# Reading a Binder Interface on an SLT-Domain Protein, One Mutation at a Time

The target is a transglycosylase SLT domain-containing protein from a Chloroflexota bacterium; the sequence shown may be one domain of it. Enzymes of this family typically cleave the glycan strands of bacterial cell walls. The binder is a minibinder of 87 residues.

Target sequence: MVLAEPRLREVLRAAGWPRSELDNAVTIAFHESRWNPRAINSDDPSGGSYGLFQINGWWKYFGEDEVGERFDPVLAVRPLYNARYALRIWRKSGWKPWSTKRFI

Starting binder sequence: SRYAERAVRALEELVEELSDDPSLRELAEDIARYIERRSRFMPRSRREALLQFLEGLFRYVERRGFSERAIELAEEAYRAARRWRRE

Structure prediction before any mutation:
């Protein structure tokens, strides 16, 4: 269930993360989910934070406006989907949406 | 809208009260920016979705037991958004 780091790096590369950001993304995902692609935290106002990058349910409602694609929480536990969506957010805003950026 | 502006101001002040929860602080800031960018042209259905989301934020802030000021600001953002929805 929890990914090993080499597998996570394969997922991040497949999602299209730039090589210069792979170490950062690995670190962020560790502090968000401990590399558990099925991590769900339902103790927040948006109805959850989902998967490897703990993507907020805000993106279900407003992601199309913000990054051109609506976030689907049903798919959010799929490692590749989650990593790809996180990349959309990252391309828009960098690491600002992740308070765990303090570890990078 | 003056109500959209009030909601934004309440959220911006709330950001300052949420230092203990950086992820929630970033969320409040995201909502404020979204409203600020789109308030002139936001359709009613979008304002409805935002109102529901702001109600959830208020309930969460209340349940978590943040400061009385944080609770008041979250409630003000919600109440301002309720009025804005009618416009």
């Amino acid at each position: 269930m929890v990914l090993a780091e080499p597998r996570l790096r394969e997922v991040l590369r497949a999602a299209g993360w730039p090589r210069s950001e792979l170490d950062n993304a690995v670190t962020i995902a560790f502090h968000e989910s401990r590399w558990n692609p099925r991590a769900i935290n339902s103790d927040d106002p948006s109805g959850g934070s989902y998967g490897l990058f703990q993507i907020n349910g805000w993106w279900k409602y407003f992601g199309e406006d913000e990054v051109g694609e609506r976030f689907d929480p049903v798919l959010a536990v799929r490692p590749l989907y989650n990593a790809r969506y996180a990349l959309r957010i990252w391309r828009k805003s960098g690491w600002k949406p992740w308070s765990t950026k303090r570890f990078i | 809208s003056r109500y959209a502006e009030r909601a934004v101001r309440a959220l911006e002040e709330l950001v300052e009260e949420l230092s203990d929860d950086p992820s929630l602080r970033e969320l409040a800031e995201d909502i404020a920016r979204y409203i600020e960018r789109r308030s002139r042209f936001m359709p009613r259905s979008r304002r409805e979705a935002l109102l529901q989301f702001l109600e959830g934020l208020f309930r969460y802030v209340e349940r978590r037991g943040f400061s009385e000021r944080a609770i008041e600001l979250a409630e003000e953002a919600y109440r301002a958004a309720r009025r804005w929805r009618r416009e």

The binder's site on the target combines an acidic edge with an aromatic patch. A loop supplies D43, D44, P45, S46 and G47; helical residues W58, W59, Y61 and F62 add aromatic surface, and D65 and E66 add negative charge. K96, P97, W98, S99, K101 and R102 lie at the border.

The starting binder meets this site mainly with helices 2 and 3. On helix 2, L24, L27 and I31 cover the target's P45 and W58, while Y34 reaches W58, F62, D65 and E66. On helix 3, L50, F53, L57 and Y60 continue the contact, and R46 and R63 pair with the target's D65 and D43.

The structures and the direction of every change in binding come from computation, and no measurement has confirmed them. Each trial mutates the parent, the best-ranked design so far; a variant that ranks better becomes the next parent.

## 1. Positions 24, 30, 34 and 38

Four mutations fall on helix 2: L to I at position 24, D to E at 30, Y to D at 34 and R to K at 38. In the parent, L24 packs against the target's P45, D30 only grazes W58, and R38 lies against D65. Y34 does the most, contacting W58, F62, D65 and E66 and hydrogen-bonding to D65.

The variant ranks worse, so the parent stays. The model offers no reliable placement for it, and new contacts cannot be read. Y34D probably hurts, since it puts a negative charge near the target's D65 and E66, but the four mutations are not separated.

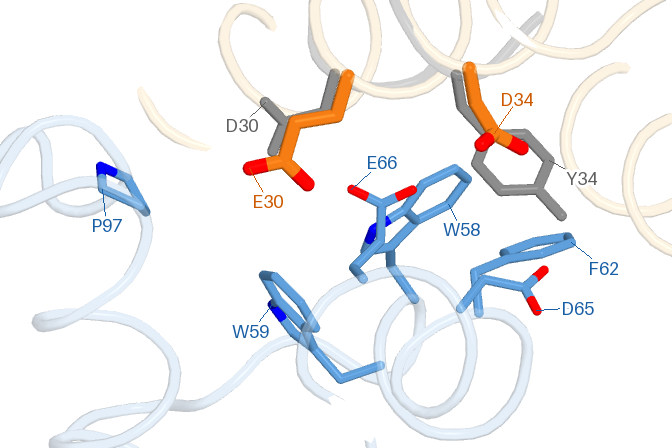
Close-up of Y34D and D30E, with the variant laid onto the parent's pose: old side chains gray, new ones orange, and target residues W58, W59, F62, D65, E66 and P97 blue. In every panel, a dashed line is a polar contact in that particular model; the description keeps to bonds found in a majority of the models.

## 2. Position 60

The single mutation is Y to S at position 60, on helix 3. Y60 packs against the target's D43, D44 and P45, covering the loop at the acidic edge.

Predicted affinity decreases, and the parent is kept. The variant's pose is too uncertain to show what S60 touches. The likely reason is size: serine is small and has no aromatic ring to cover P45.

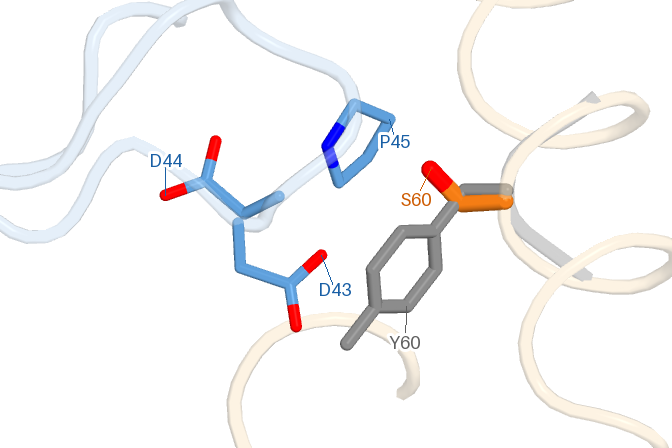
Close-up of Y60S, with the variant laid onto the parent's pose, near target residues D43, D44 and P45.

## 3. Positions 37, 38, 56 and 63

Here R becomes I at position 37 and E at position 38, both on helix 2, while G becomes W at 56 and R becomes H at 63, both on helix 3. R37 forms a salt bridge with the target's E66, though it also sits near the like-charged K92. R38 packs on D65, G56 makes slight contact with P45, and R63 forms a salt bridge with D43.

The variant is less likely to bind, by the model, and is set aside. Its interface cannot be modelled with confidence. Three mutations remove or weaken positive charge facing an acidic surface, which plausibly contributes; the bulky W56 may matter too, and the trial cannot divide the blame.

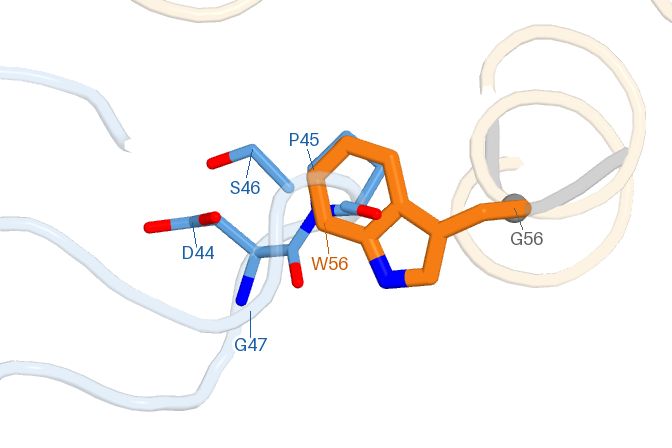
Close-up of G56W, with the variant laid onto the parent's pose, near target residues D44, P45, S46 and G47.

## 4. Positions 26, 30, 46 and 57

On helix 2, E becomes N at position 26 and D becomes Q at 30; on helix 3, R becomes K at 46 and L becomes F at 57. E26 lightly touches the target's K96 and K101, and D30 grazes W58. R46 packs on F62, bridges to D65 and hydrogen-bonds to the backbone of Y61. L57 packs on P45.

This variant ranks better, and all four mutations carry forward in the new parent. N26 now hydrogen-bonds to the backbone of K96, Q30 packs on W58, and F57 still covers P45. K46 keeps F62 and the salt bridge to D65 but gives up the bond to Y61. Elsewhere, P22 loses its packing on S99, L27 on W58 and Y34 on E66. Fuller contact with W58 from the uncharged Q30 may help, but the gain belongs to the group.

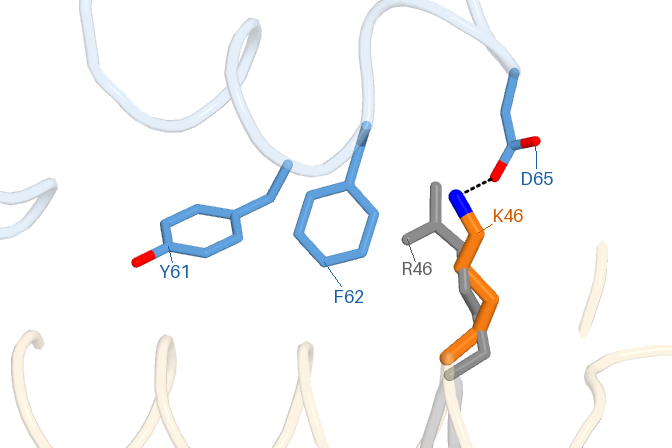
Close-up of R46K near target residues Y61, F62 and D65.

## 5. Position 20

The mutation is D to G at position 20, in a loop of the binder. D20 has no lasting contact with the target.

The model sees essentially no difference, so the parent is retained. G20 does not make steady contact either, and a residue away from the interface has little direct means of altering it.

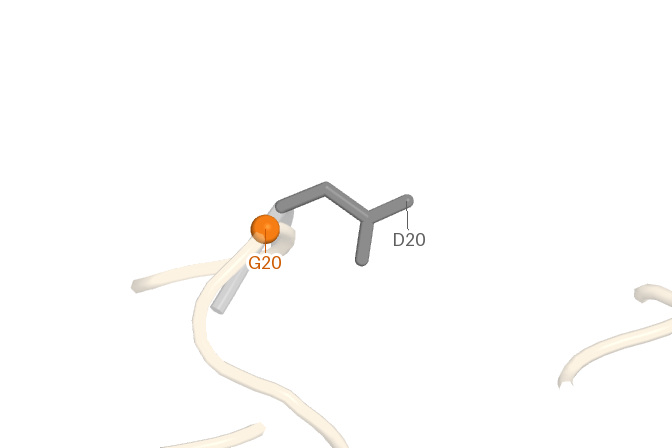
Close-up of D20G, with no target residue close enough to be drawn.

## 6. Position 49

A becomes I at position 49, on helix 3. A49 packs on the target's F62.

The mutation is predicted to be harmless but brings no clear benefit, and A49 stays in the parent. The larger I49 reaches Y61 as well as F62. Extra nonpolar contact evidently does not guarantee a better rank, and the contacts do not show why.

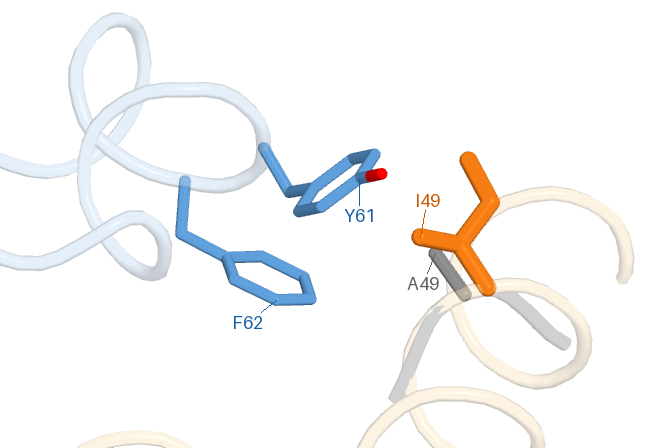
Close-up of A49I near target residues Y61 and F62.

## 7. Position 56

G becomes T at position 56, on helix 3. G56 has only slight contact with the target's P45.

Predicted affinity increases, and T56 enters the new parent. It lightly touches P45, S46 and G47, while Y60 loses its packing on D43. A modest side chain where there was none probably fills a little more space beside the loop.

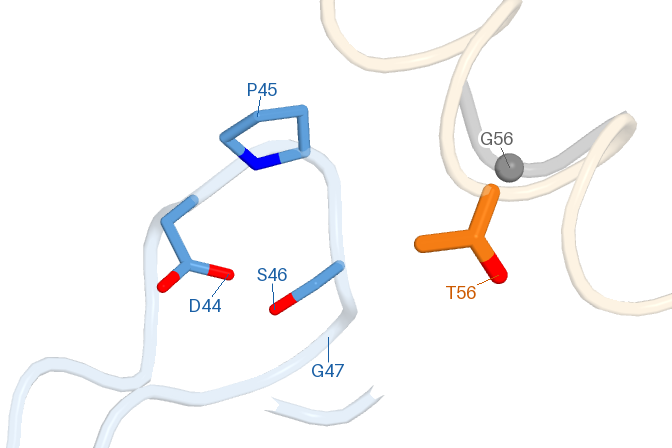
Close-up of G56T near target residues D44, P45, S46 and G47.

## 8. Positions 49, 50, 60 and 63

All four mutations lie on helix 3: A to L at position 49, L to P at 50, Y to F at 60 and R to L at 63. A49 and L50 pack on the target's F62, Y60 covers D44 and P45, and R63 forms a salt bridge with D43.

The modelled interaction gets much weaker, and the parent remains. No dependable pose emerges. R63L removes a positive charge opposite D43, a plausible cost, but its effect cannot be separated from the others, so the trial does not say whether Y60 needs its hydroxyl.

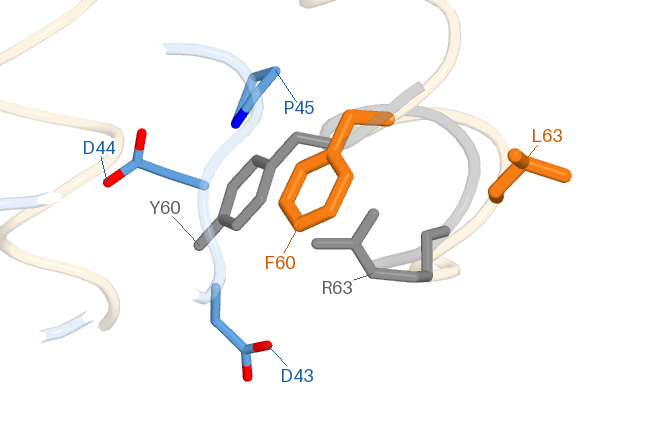
Close-up of Y60F and R63L near target residues D43, D44 and P45.

## 9. Position 60 again

Y to S at position 60 is tested once more, now on the parent carrying the mutations from trials 4 and 7. Y60 packs on the target's D44 and P45.

The variant ranks far worse and is not carried forward. This time the pose is readable: S60 still meets P45 but no longer D44, while Y34 gains contact with E66. That gain does not offset the loss, which again fits the small size of serine.

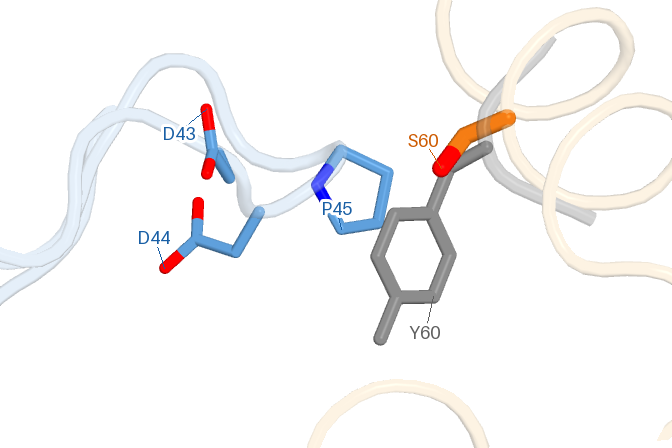
Close-up of Y60S near target residues D43, D44 and P45.

## 10. Positions 27 and 50

L becomes F at position 27, on helix 2, and L becomes Y at 50, on helix 3. L27 packs on the target's P45 and S46, and L50 on F62.

Together they are predicted to be strongly harmful, and the parent does not change. The variant's contacts cannot be trusted. Both replacements are larger than leucine, so crowding is a reasonable suspicion, though neither mutation is isolated.

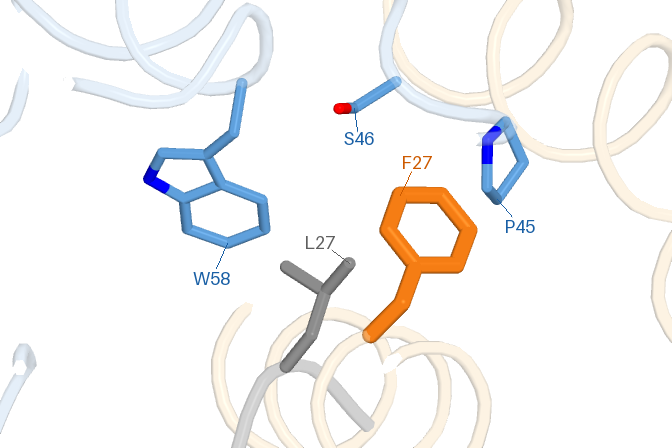
Close-up of L27F near target residues P45, S46 and W58.

## 11. Positions 23, 50, 57 and 60

S becomes Q at position 23, on helix 2; on helix 3, L becomes Y at 50, F becomes L at 57 and Y becomes L at 60. S23 hydrogen-bonds to the target's S99, L50 packs on F62, F57 on P45, and Y60 on D44 and P45.

By the model, this variant is far less likely to bind, and it is dropped without a clear pose. Two aromatic rings near P45 disappear at once, which may be costly, but the other changes could share responsibility.

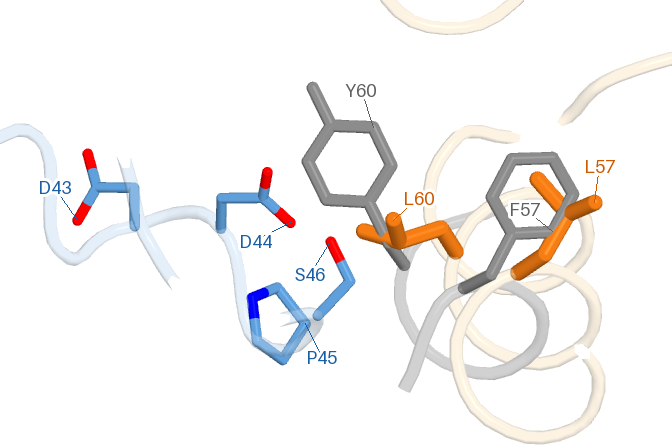
Close-up of Y60L and F57L near target residues D43, D44, P45 and S46.

## 12. Position 34

Y becomes I at position 34, on helix 2. Y34 packs on the target's W58, F62 and D65 and hydrogen-bonds to D65.

Predicted affinity falls sharply, and Y34 is retained. The variant has no well-defined pose. Isoleucine is nonpolar but has neither an aromatic ring nor a hydroxyl, so it probably cannot replace both parts of tyrosine's role.

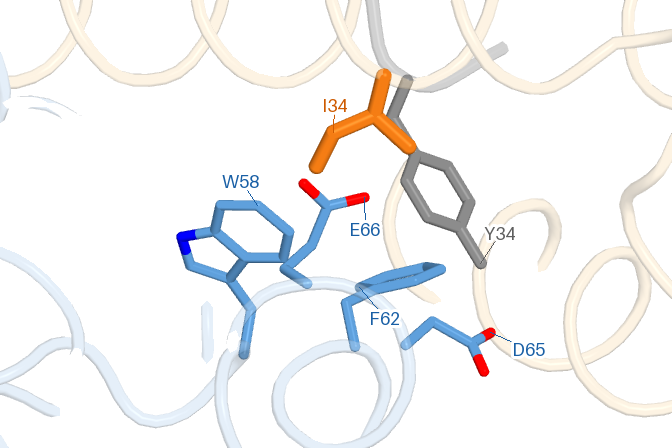
Close-up of Y34I near target residues W58, F62, D65 and E66.

## 13. Position 81

A becomes V at position 81, on helix 4. A81 has no steady contact with the target.

The ranking hardly moves, and the parent is left as it was. V81 also stays clear of the target, consistent with a small nonpolar change outside the interface.

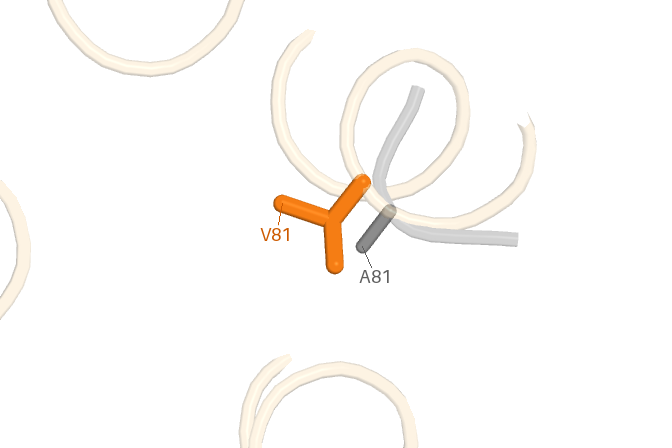
Close-up of A81V, with no target residue close enough to be drawn.

## 14. Position 60 with a charge

Y becomes K at position 60, on helix 3. Y60 packs on the target's D44 and P45, close to the acidic D43.

The variant ranks far worse, and the parent holds. K60 nevertheless packs on D43, D44 and P45 and forms a salt bridge with D43, while R63 loses its own bridge to that residue. The listed contacts do not fully explain so large a drop; the missing aromatic ring is one likely factor.

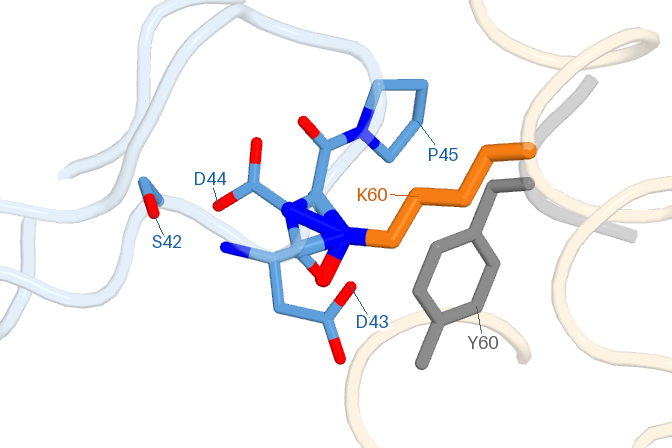
Close-up of Y60K near target residues S42, D43, D44 and P45.

## 15. Positions 22 and 30

P becomes S at position 22, in a loop, and Q becomes M at 30, on helix 2. P22 brushes the target's S99, and Q30 packs on W58.

The modelled interaction gets stronger, and both mutations pass into the new parent. S22 still only brushes S99, while M30 packs on W58 and W59. L27 and L50 gain contact with W58, and Y60 with D43. Nonpolar methionine suits this aromatic surface, though the pair was tested together.

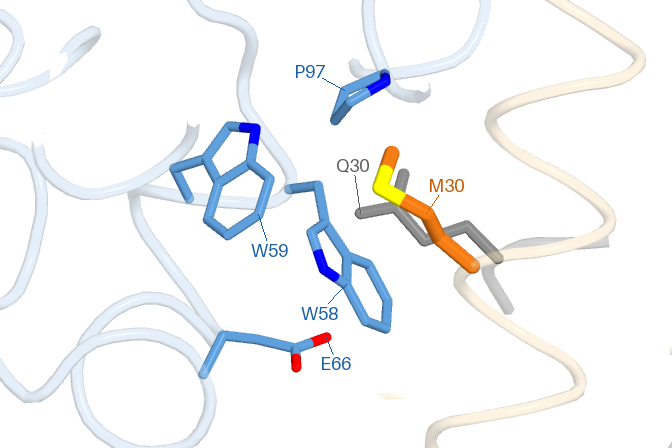
Close-up of Q30M near target residues W58, W59, E66 and P97.

## 16. Positions 27, 34, 46 and 56

On helix 2, L becomes N at position 27 and Y becomes K at 34; on helix 3, K becomes R at 46 and T becomes L at 56. L27 packs on the target's P45, S46 and W58. Y34 contacts W58, F62 and D65, with a hydrogen bond to D65. K46 bridges to D65, and T56 lightly touches P45, S46 and G47.

The combination is predicted to be severely harmful and is rejected, with no credible pose to inspect. L27N puts a polar group against a largely nonpolar surface, a likely problem, but the individual effects remain unknown.

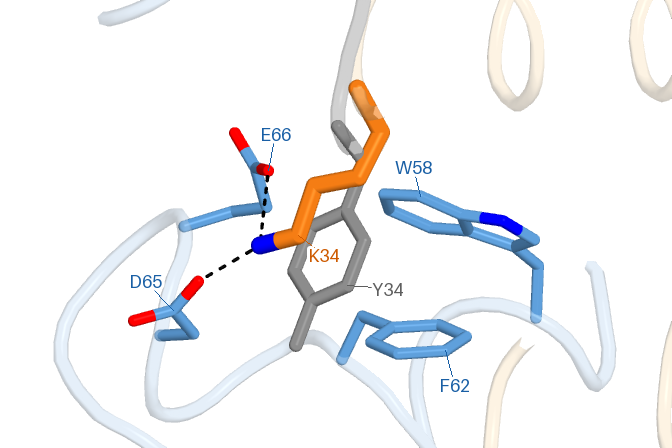
Close-up of Y34K near target residues W58, F62, D65 and E66.

## 17. Positions 34 and 53

Y becomes R at position 34, on helix 2, and F becomes W at 53, on helix 3. Y34 has the same contacts as in the previous trial; F53 packs on the target's S46, W58, Y61 and F62.

The variant ranks far worse, leaving the parent in place. Its pose is unresolved. R34 could in principle attract D65 but lacks tyrosine's aromatic ring, and W53 is bulkier than phenylalanine; either change might be responsible.

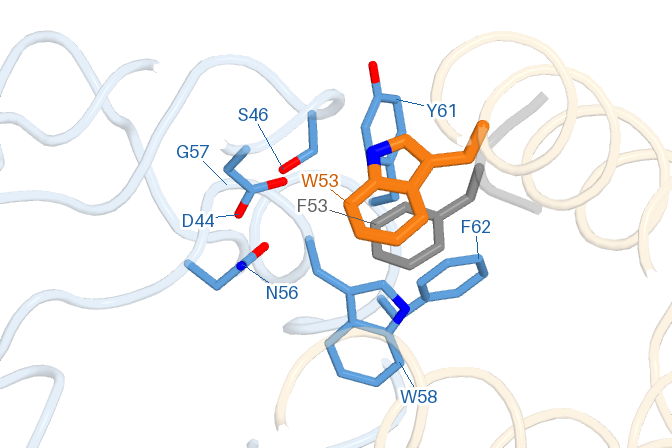
Close-up of F53W near target residues D44, S46, N56, G57, W58, Y61 and F62.

## 18. Position 60 with an amide

Y becomes N at position 60, on helix 3. Y60 packs on the target's D43, D44 and P45.

Predicted affinity decreases greatly, and Y60 remains. N60 keeps only P45. Y34 gains packing on E66, R38 a salt bridge with E66, and F57 a hydrogen bond from its backbone to S46. Against these, L27 loses S46, F57 loses its packing on P45, and R64 loses its salt bridge with D43. Asparagine is smaller and not aromatic, which probably leaves the loop less well covered.

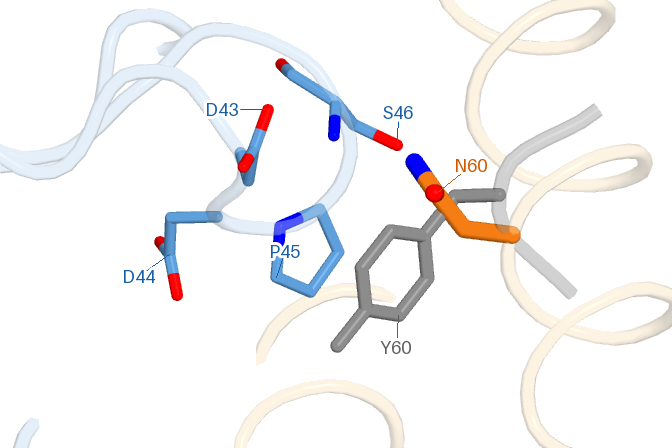
Close-up of Y60N near target residues D43, D44, P45 and S46.

## 19. Position 53

F becomes L at position 53, on helix 3. F53 packs on the target's S46, W58, Y61 and F62.

The variant is much less likely to bind, by the model, and F53 stays. L53 keeps S46 and W58 but not Y61 or F62. K46 gains packing on F62 and a hydrogen bond to the backbone of Y61, while A49 loses F62 and L50 loses W58. Leucine has no aromatic ring, a likely disadvantage against this aromatic patch.

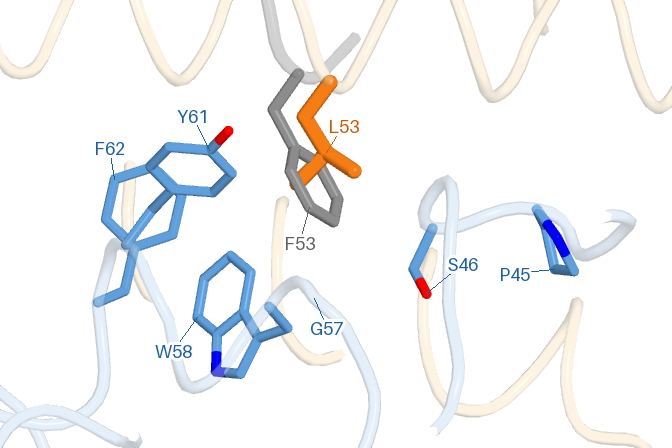
Close-up of F53L near target residues P45, S46, G57, W58, Y61 and F62.

## The final design

The parent from trial 15 is the final design. It carries S22, N26, M30, K46, T56 and F57, and the model ranks it far above the starting binder.

Final binder sequence: SRYAERAVRALEELVEELSDDSSLRNLAEMIARYIERRSRFMPRSKREALLQFLETFFRYVERRGFSERAIELAEEAYRAARRWRRE

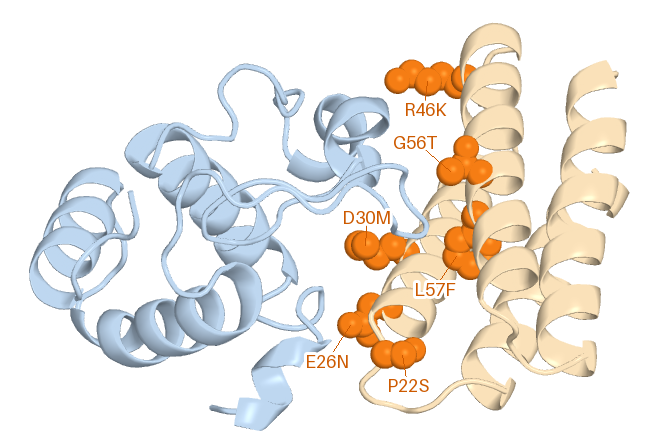
The whole final complex, with the target pale blue, the binder pale orange, and side chains that differ from the start as orange spheres.

## What this target wants from a binder

The predictions favor aromatic side chains at three binder positions. Y60 has the strongest case: serine, lysine and asparagine each rank worse there on their own, even when lysine gains a salt bridge. Y34 should stay tyrosine, since isoleucine alone is harmful; aspartate, lysine and arginine also appear in losing variants, though never alone. F53 is favored over leucine, while tryptophan remains unresolved.

Around these, the target's P45, W58 and F62 call for nonpolar cover. L24, L27, I31 and L50 supply it, and the replacements tried at 24, 27 and 50 all sit in poorly ranked combinations. M30 and F57 arrived in better-ranked groups, so they are promising rather than proven. T56 improved the prediction by itself, which supports a modest side chain there; the larger tryptophan and leucine were tried only in losing combinations.

The target's D43, D65 and E66 favor positive partners: R63 and R64 for D43, K46 for D65, and R37 for E66. Avoid placing negative charge near them, and be wary of removing these basic residues, although no trial tests such a loss alone. Positions 20 and 81 appear indifferent to the changes tried, and position 49 tolerates isoleucine without clear gain. The predictions therefore favor keeping the aromatic and basic contacts and looking for improvement at their edges.